# Variants of a minibinder against adenine phosphoribosyltransferase

The target was adenine phosphoribosyltransferase from Actinomycetota.

Target sequence: MNIDEAVSLIRAIPDYPKPGILFQDITPLLGNGEAFTAVTDHFAQFARASTSIAGIEARGFIFASALANSMKTGFVPIRKAGKLPHAVFSQSYGLEYGTDILEIHVDAIPFAGEVLLIDDVLATGGTLDAAIQLVNRAGGSVYQILALLEIQALEGRARLAVKYPQIPVHSLVVS

Starting binder sequence: RRRDLTPAQRRARRALQAELIDVLRRFFGPELTAAVERLFAERGDDMTMDETREAVGLMIQDSI

Predicted complex (target, then binder):
Amino acid sequence: MNIDEAVSLIRAIPDYPKPGILFQDITPLLGNGEAFTAVTDHFAQFARASTSIAGIEARGFIFASALANSMKTGFVPIRKAGKLPHAVFSQSYGLEYGTDILEIHVDAIPFAGEVLLIDDVLATGGTLDAAIQLVNRAGGSVYQILALLEIQALEGRARLAVKYPQIPVHSLVVS
Amino acid sequence: RRRDLTPAQRRARRALQAELIDVLRRFFGPELTAAVERLFAERGDDMTMDETREAVGLMIQDSI
């Protein structure tokens, strides 16, 4: 199954939650083994041979863990505060409407390790910015960002490009 | 507090809010969409476009 066929499994649900709305459900893509493999193989094209793969919770874990397993490199979780045991680096993100904290294990990345960073949704880029800072503090560097869904109206790609012009961003679906 | 916006800036903010609701309806569940609709009804006129993007972005991240 090619990537376009996998993306076509996203289910349109008419009149949900109310009349006149067409809801896009990604569950059929995730539940189809060939489609899930096609997305994982597509993301693998962006990976360097010697990569660490990091994913941001909660749904960024889905594709990051699948990719790490297929490449036999292991998976590095980036989680909200208080979820990781042991020694962590912490990084805040967000504005005055809310402040959240992400964490990574201090020993998560090999020295000078190159990191492919995966999130489910590229929104404003705040969680990805925090994750890049965590990877840098852990002694690594992010060379590629992957996202399943990009929300263009939230301008996260542009915000990341201002701060990290050297890090390419690839999104599977752009809304 | 925020300075008064021009009519053009208010129109641009309303257009952004409408686009975000459309995206949420198309790609996210009804509970998140309704929460964002309530945010805009209650506080939409008190937020800049950047604050609007950040608030919705945080609500999306908290839901996934």
């Amino acid at each position: 199954m090619n990537i376009d066929e996998a993306v076509s499994l996203i289910r349109a649900i008419p009149d949900y939650p109310k009349p006149g709305i067409l809801f896009q459900d990604i569950t059929p893509l995730l539940g189809n083994g060939e489609a899930f493999t096609a997305v994982t193989d597509h993301f693998a094209q962006f990976a360097r041979a010697s990569t660490s793969i990091a994913g941001i919770e909660a749904r960024g874990f889905i594709f990051a863990s699948a990719l790490a397993n297929s490449m036999k490199t292991g998976f590095v979780p980036i989680r909200k505060a208080g979820k990781l045991p042991h020694a962590v680096f912490s990084q805040s993100y967000g504005l005055e409407y809310g402040t959240d904290i992400l964490e990574i294990h201090v020993d998560a990345i090999p020295f000078a390790g190159e990191v492919l960073l995966i999130d489910d949704v590229l929104a404003t880029g705040g969680t990805l910015d925090a994750a890049i800072q965590l990877v840098n503090r852990a002694g690594g560097s992010v060379y590629q960002i992957l996202a399943l869904l990009e929300i263009q109206a939230l301008e996260g790609r542009a915000r990341l490009a201002v701060k990290y012009p050297q890090i390419p961003v690839h999104s599977l679906v752009v809304s | 507090r925020r300075r008064d916006l021009t009519p053009a800036q208010r129109r641009a903010r309303r257009a952004l809010q409408a686009e975000l609701i459309d995206v949420l309806r198309r790609f996210f569940g009804p509970e998140l969409t309704a929460a964002v609709e309530r945010l805009f009804a209650e506080r939409g006129d008190d937020m800049t476009m950047d604050e609007t993007r950040e608030a919705v972005g945080l609500m999306i991240q908290d839901s996934i």

All structures and changes in binding were computed, and none was measured.

1. The first design carried R53N. In helix 3 of the binder, Arg53 formed a salt bridge with target Glu155, hydrogen-bonded to the Ala153 backbone and lay against Leu154. The variant's predicted affinity decreased, so the starting sequence remained the working design. No reliable pose emerged, but a short, neutral asparagine probably could not replace arginine's reach and charge.

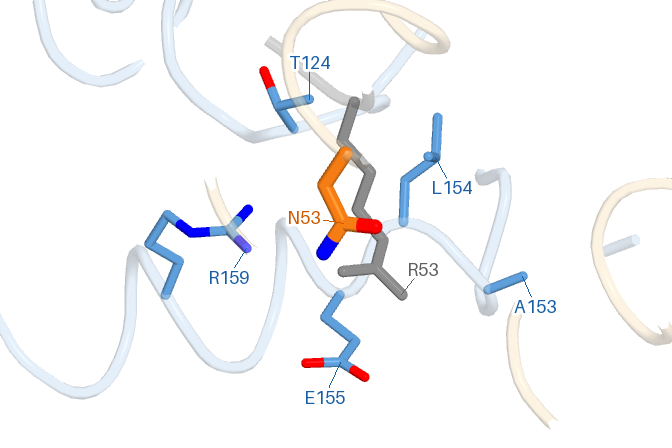
R53N near target Ala153, Leu154 and Glu155, with the old side chain gray, the new one orange and target residues blue. Here and below, any dashes link polar atoms that lie close in one sampled model; the text follows the consensus of the predictions, so the two can differ.

2. F27L/F28Q replaced two neighboring binder rings. Phe27 touched target Gln24, Leu149, Val173 and Ser175, while Phe28 touched target Val121, Leu149 and Ile151. The pair was predicted to reduce affinity and was dropped. The binder could not be placed with confidence, though poorer coverage of this largely hydrophobic strand surface was a likely cause.

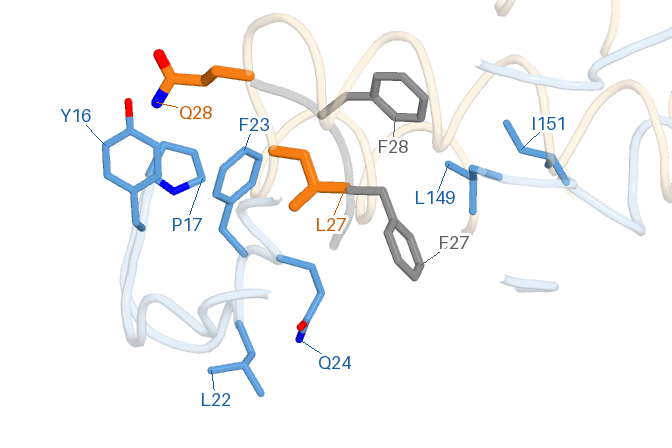
F27L/F28Q laid onto the earlier pose, with target Gln24, Leu149 and Ile151.

3. R25E reversed a charge in helix 1, where binder Arg25 rested on target Ile21, close to the similarly charged Lys18. For predicted binding, the swap was highly beneficial, and it entered the working design. Glu25 kept the Ile21 contact and formed a salt bridge with Lys18, while binder Gln61 gained a backbone hydrogen bond to target Lys80. Relief of charge repulsion probably explained much of the gain.

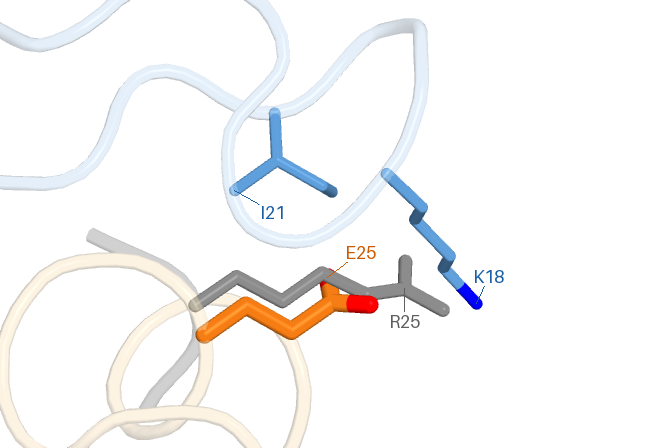
R25E beside target Lys18 and Ile21.

4. Q61K/I64Q altered the binder's C-terminal end. Gln61 lay against target Thr127 and bonded through its backbone to Lys80, and Ile64 touched target Val121. Predicted affinity went up, and both swaps were kept. Lys61 still met Thr127 and added a salt bridge to target Asp119 and a hydrogen bond to the Val121 backbone, whereas Gln64 only grazed the surface. The lysine's bonds offered a plausible explanation, although neither swap was tested alone.

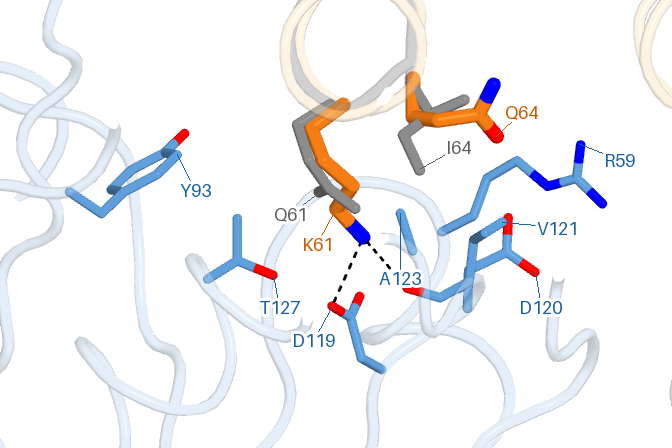
Q61K/I64Q with target Asp119, Asp120, Val121 and Thr127.

5. V23K placed a charge in helix 1, where binder Val23 contacted target Ile151 and Ser175. The consequence was much worse modelled binding, and valine was retained. The pose shifted, Lys23 only brushed target Ala153, and binder Leu16 and Glu19 lost their contacts with that residue. A long, charged side chain apparently fitted poorly against the nonpolar Ile151.

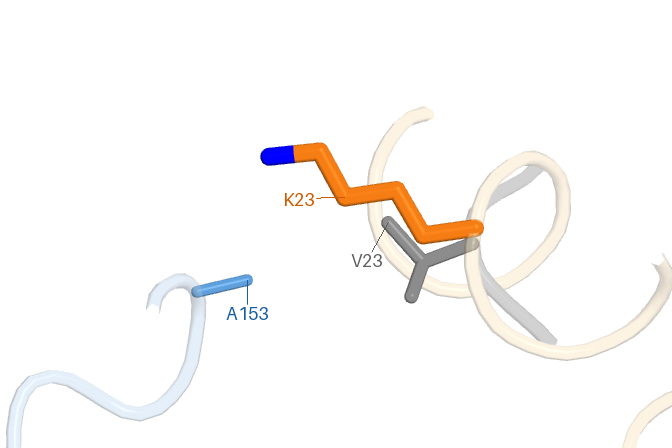
V23K near target Ala153, with the old binder laid onto the new pose.

6. G29Y/E51N changed binder Gly29, a loop residue that skimmed target Phe23, and binder Glu51, which sat near the like-charged target Glu96. The working design was predicted to remain the better binder by far. The variant had no dependable pose to explain this. Tyrosine may have crowded the loop, but its effect could not be separated from that of Asn51.

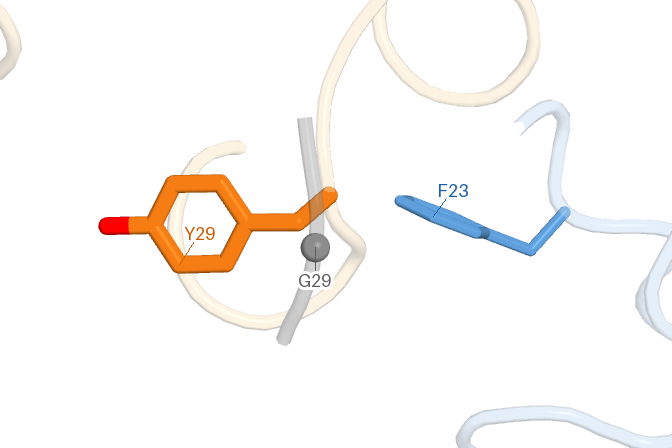
G29Y laid onto the earlier pose, beside target Phe23.

7. D62R reversed a charge in helix 3, where binder Asp62 paired with target Lys80 but also lay near target Asp100. The variant's predicted affinity increased, and it became the working design. Arg62 rested against Asp100 in a salt bridge, and binder Val56 gained contact with target Leu154. Turning repulsion from Asp100 into attraction seemed to outweigh losing the Lys80 pairing.

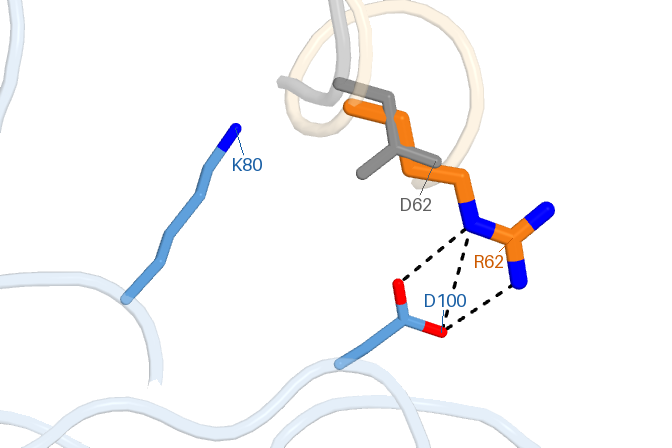
D62R with target Lys80 and Asp100.

8. K61M/R62K changed binder Lys61, which engaged target Lys80, Asp119, Val121 and Thr127, and binder Arg62, the partner of target Asp100. The pair was predicted to reduce affinity and was not adopted. Met61 lay against target Lys80, Tyr93 and Thr127 without bonding to Asp119 or Val121, and Lys62 scarcely reached Asp100. The added packing probably could not compensate for the missing salt bridges.

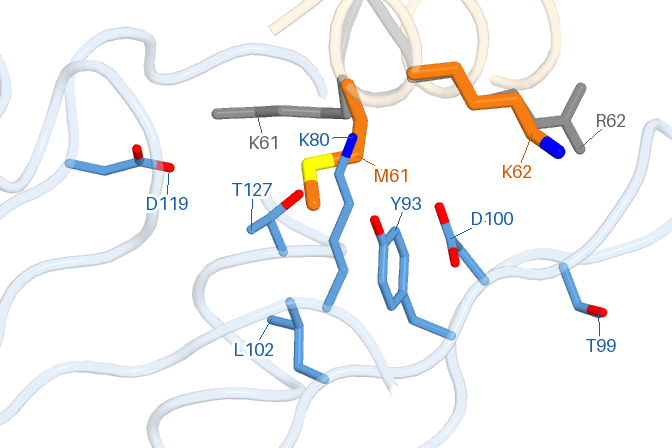
K61M/R62K with target Lys80, Tyr93, Asp100 and Asp119.

9. L20H replaced the helix 1 leucine that leaned on target Leu154. In terms of computed binding, the swap was strongly detrimental, and Leu20 stayed. No trustworthy pose was obtained, but a polar ring was presumably a poor partner for the target's leucine.

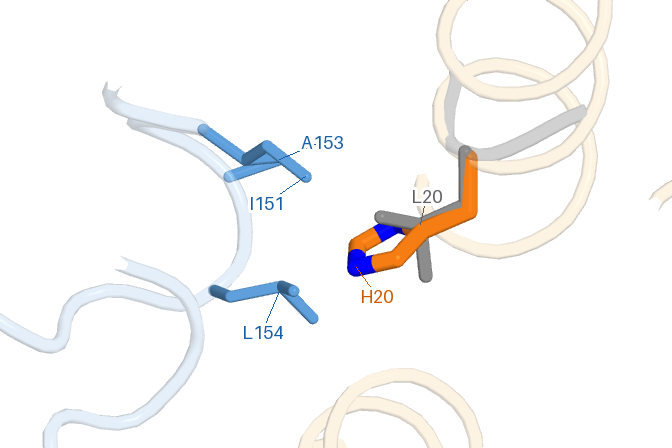
L20H laid onto the earlier pose, with target Ile151, Ala153 and Leu154.

10. F27L/F28Y changed the binder phenylalanines that together covered target Val121, Leu149, Ile151 and Val173. Predicted affinity went down sharply, and the pair was discarded. Leu27 and Tyr28 made backbone hydrogen bonds to target Gln24 and Leu22, respectively, but of their former packing only the Ile151 contact survived. Binder Leu16 and Val23 also lost contacts. The new bonds appeared to be no substitute for hydrophobic burial.

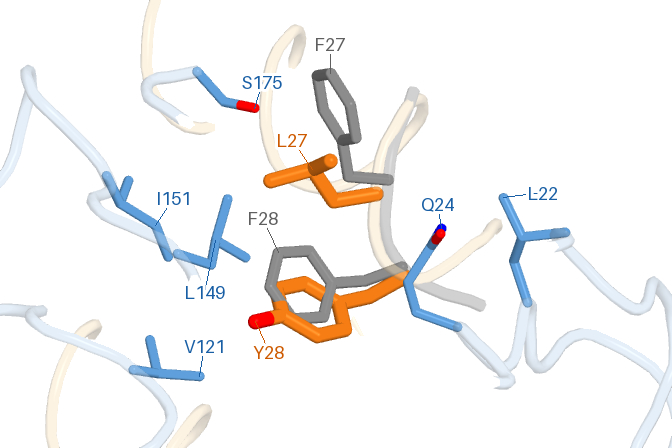
F27L/F28Y with target Leu22, Gln24, Leu149 and Ile151, the old binder laid onto the new pose.

11. R26L/K61H altered binder Arg26, which shared a backbone hydrogen bond with target Gln24, and binder Lys61, whose partners included target Asp119 and Val121. With these swaps, predicted binding worsened greatly, and neither was kept. Leu26 preserved the backbone bond, whereas His61 lost both of those partners. This suggested that the shorter, mostly neutral histidine was costly, though the design did not isolate it.

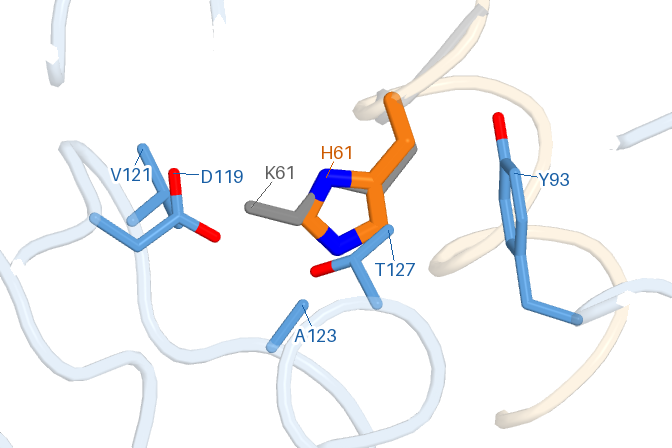
K61H with target Asp119, Val121 and Thr127.

12. E19D/F28Y shortened binder Glu19, which touched target Ala153, and added a hydroxyl to binder Phe28, which touched target Val121, Leu149 and Ile151. The working design was expected to bind far better than this variant and was retained. Asp19 made no lasting contact, and Tyr28 kept only Leu149. Lost reach, a polar group on a nonpolar patch, or both could have been responsible.

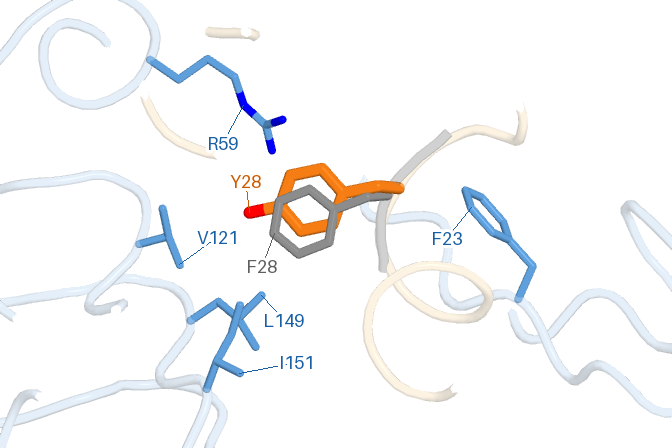
F28Y with target Val121, Leu149 and Ile151.

13. G57Q/Q64F enlarged two lightly engaged binder residues: Gly57, near target Ala123, Thr124 and Leu154, and Gln64, near target Ala58, Lys80, Asp120 and Val121. The variant's predicted affinity decreased steeply, and it was set aside. Gln57 met Ala123 and hydrogen-bonded to the Thr124 backbone, and Phe64 touched target Arg59. These added contacts did not explain the loss, although crowding at position 57 was possible.

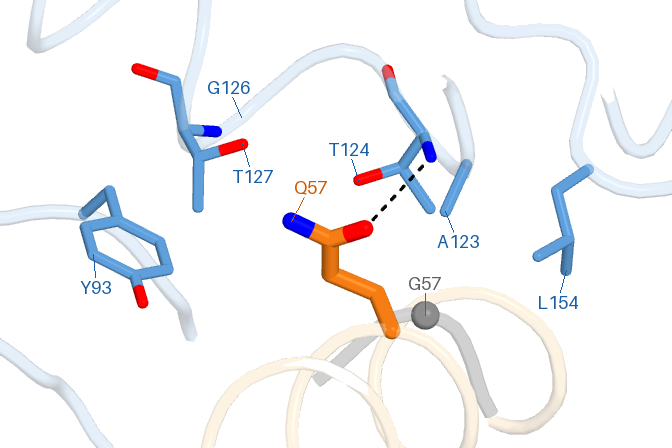
G57Q with target Ala123, Thr124 and Leu154.

14. E25W/L58S replaced binder Glu25, modelled here against target Ile21, and binder Leu58, which lay on target Tyr93 and Gly94. The pair was predicted to roughly preserve affinity, and the working design was unchanged. Trp25 spread over target Pro17, Lys18 and Ile21, while Ser58 only grazed target Asp100. A gain at one site may have offset a loss at the other, or both effects may have been small.

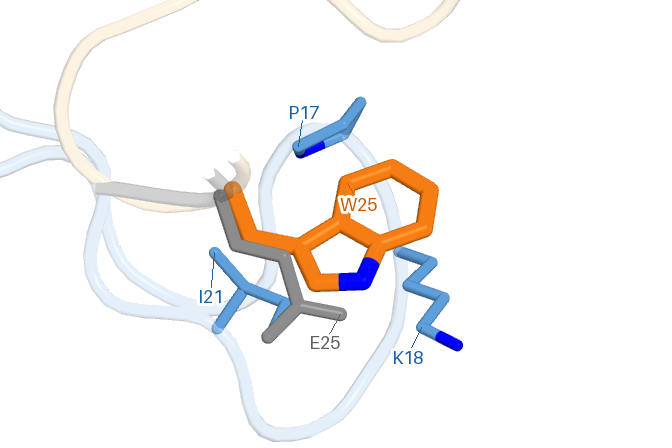
E25W with target Pro17, Lys18 and Ile21.

15. L20A trimmed the binder side chain that contacted target Leu154. For modelled binding, the swap was detrimental, and it was dropped. Ala20 had no stable contact, and binder Val23 lost touch with target Ser175. Together with L20H, this suggested that position 20 needed both bulk and nonpolar character.

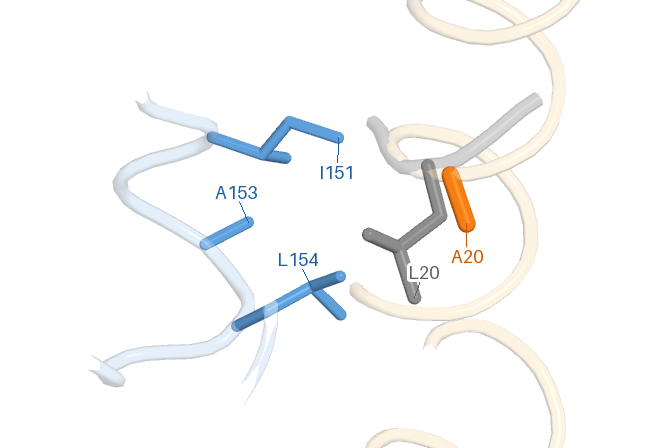
L20A with target Ile151, Ala153 and Leu154.

16. R26Q removed the charge of binder Arg26, whose main chain bonded to that of target Gln24. Predicted affinity stayed about the same, and arginine was left in place. Gln26 made the same bond, consistent with a contact that depended little on the side chain.

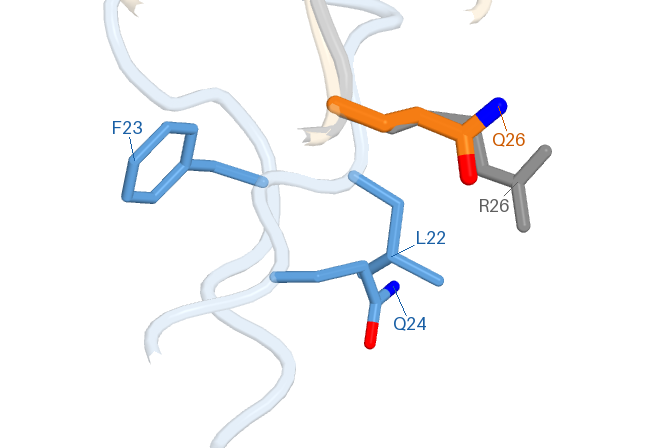
R26Q with target Leu22, Phe23 and Gln24.

17. R13N/G29P changed binder Arg13, a helix 1 residue with no persistent target contact, and binder Gly29, which skimmed target Phe23. The result was improved predicted binding, and both swaps joined the working design. Neither new residue steadily touched the target, although binder Arg26 gained a hydrogen bond to target Ser175. Direct contacts left the gain largely unexplained. Proline may have stiffened the loop beside Phe28, but it was not tested alone.

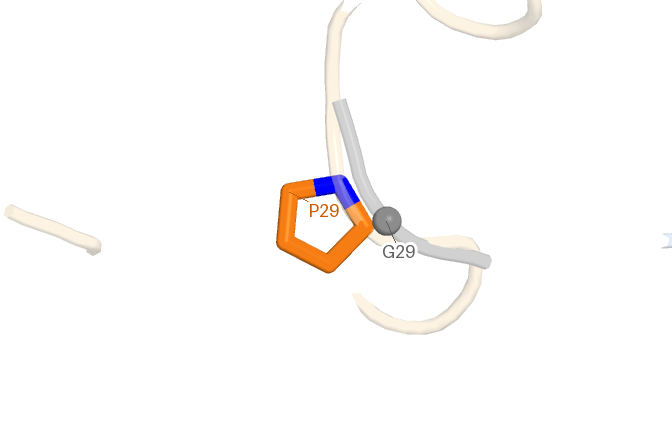
G29P, with no target residue close enough to be drawn.

18. E25L/Q64I replaced binder Glu25, which paired with target Lys18 and touched Ile21, and binder Gln64, by now hydrogen-bonded to target Asp120. The variant was predicted to roughly match the working design and was not carried forward. Leu25 covered target Pro17, Lys18 and Ile21, while Ile64 touched target Val121 and shared a backbone hydrogen bond with Ala58. Nonpolar packing apparently could stand in for the lost polar bonds.

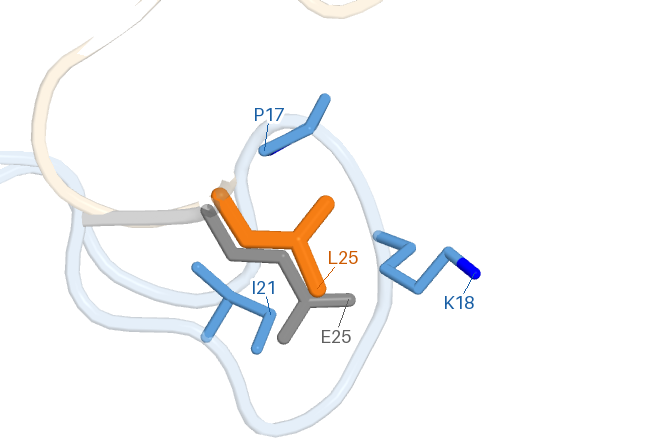
E25L with target Pro17, Lys18 and Ile21.

19. F27I/K61W changed binder Phe27, seated on target Gln24, Leu149, Val173 and Ser175, and binder Lys61, bonded to target Asp119 and Val121. The variant's computed affinity decreased greatly, and it was rejected. Ile27 touched only target Ile151, and binder Phe28 lost target Leu149. Trp61 reached target Tyr93, Asp100 and Leu102 but gave up the Asp119 and Val121 bonds. Either swap could have accounted for the decline.

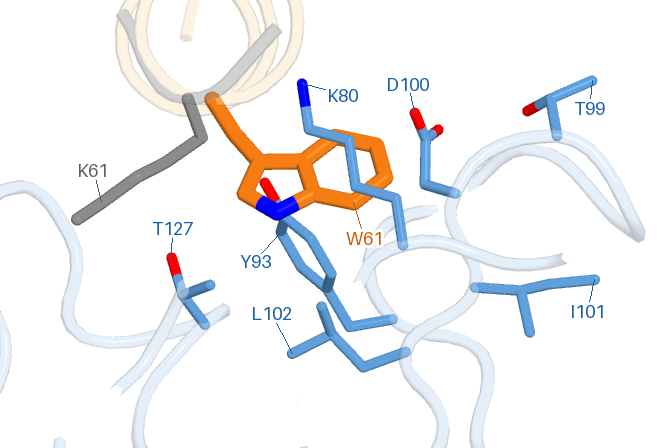
K61W with target Lys80, Tyr93, Asp100, Leu102 and Thr127.

The best overall was design 17, which carried R13N/R25E/G29P/Q61K/D62R/I64Q. It was predicted to bind far better than the starting sequence, and its interface was modelled with confidence.

Final binder sequence: RRRDLTPAQRRANRALQAELIDVLERFFPPELTAAVERLFAERGDDMTMDETREAVGLMIKRSQ

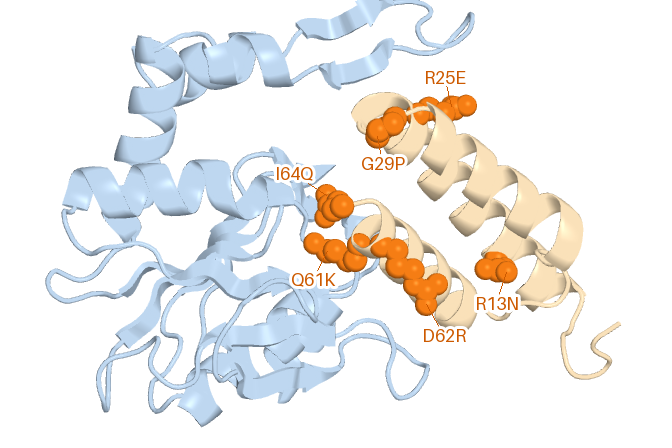
The final complex, with the target pale blue, the binder pale orange and side chains that differ from the start as orange spheres.

Against this target, the predictions favored a hydrophobic binder face along helix 1 and the following loop. Leu20 supplied nonpolar bulk against target Leu154, Val23 fitted against target Ile151, and Phe27 and Phe28 covered target Val121, Leu149, Ile151 and Val173. Every design that made any of these binder residues smaller or more polar ranked lower.

In helix 3, the predictions favored long, positive side chains facing the target's acids: Arg53 with Glu155, Lys61 with Asp119 and Arg62 with Asp100. Near target Lys18, by contrast, arginine at binder position 25 was disfavored. Glutamate suited that site, and designs containing leucine or tryptophan there fared similarly. Binder positions 26 and 64 also allowed some variation. On the less direct evidence of paired swaps, the predictions favored proline at position 29 and glycine at 57, and argued against bulky residues at either site or trading the Lys61 salt bridge for more packing.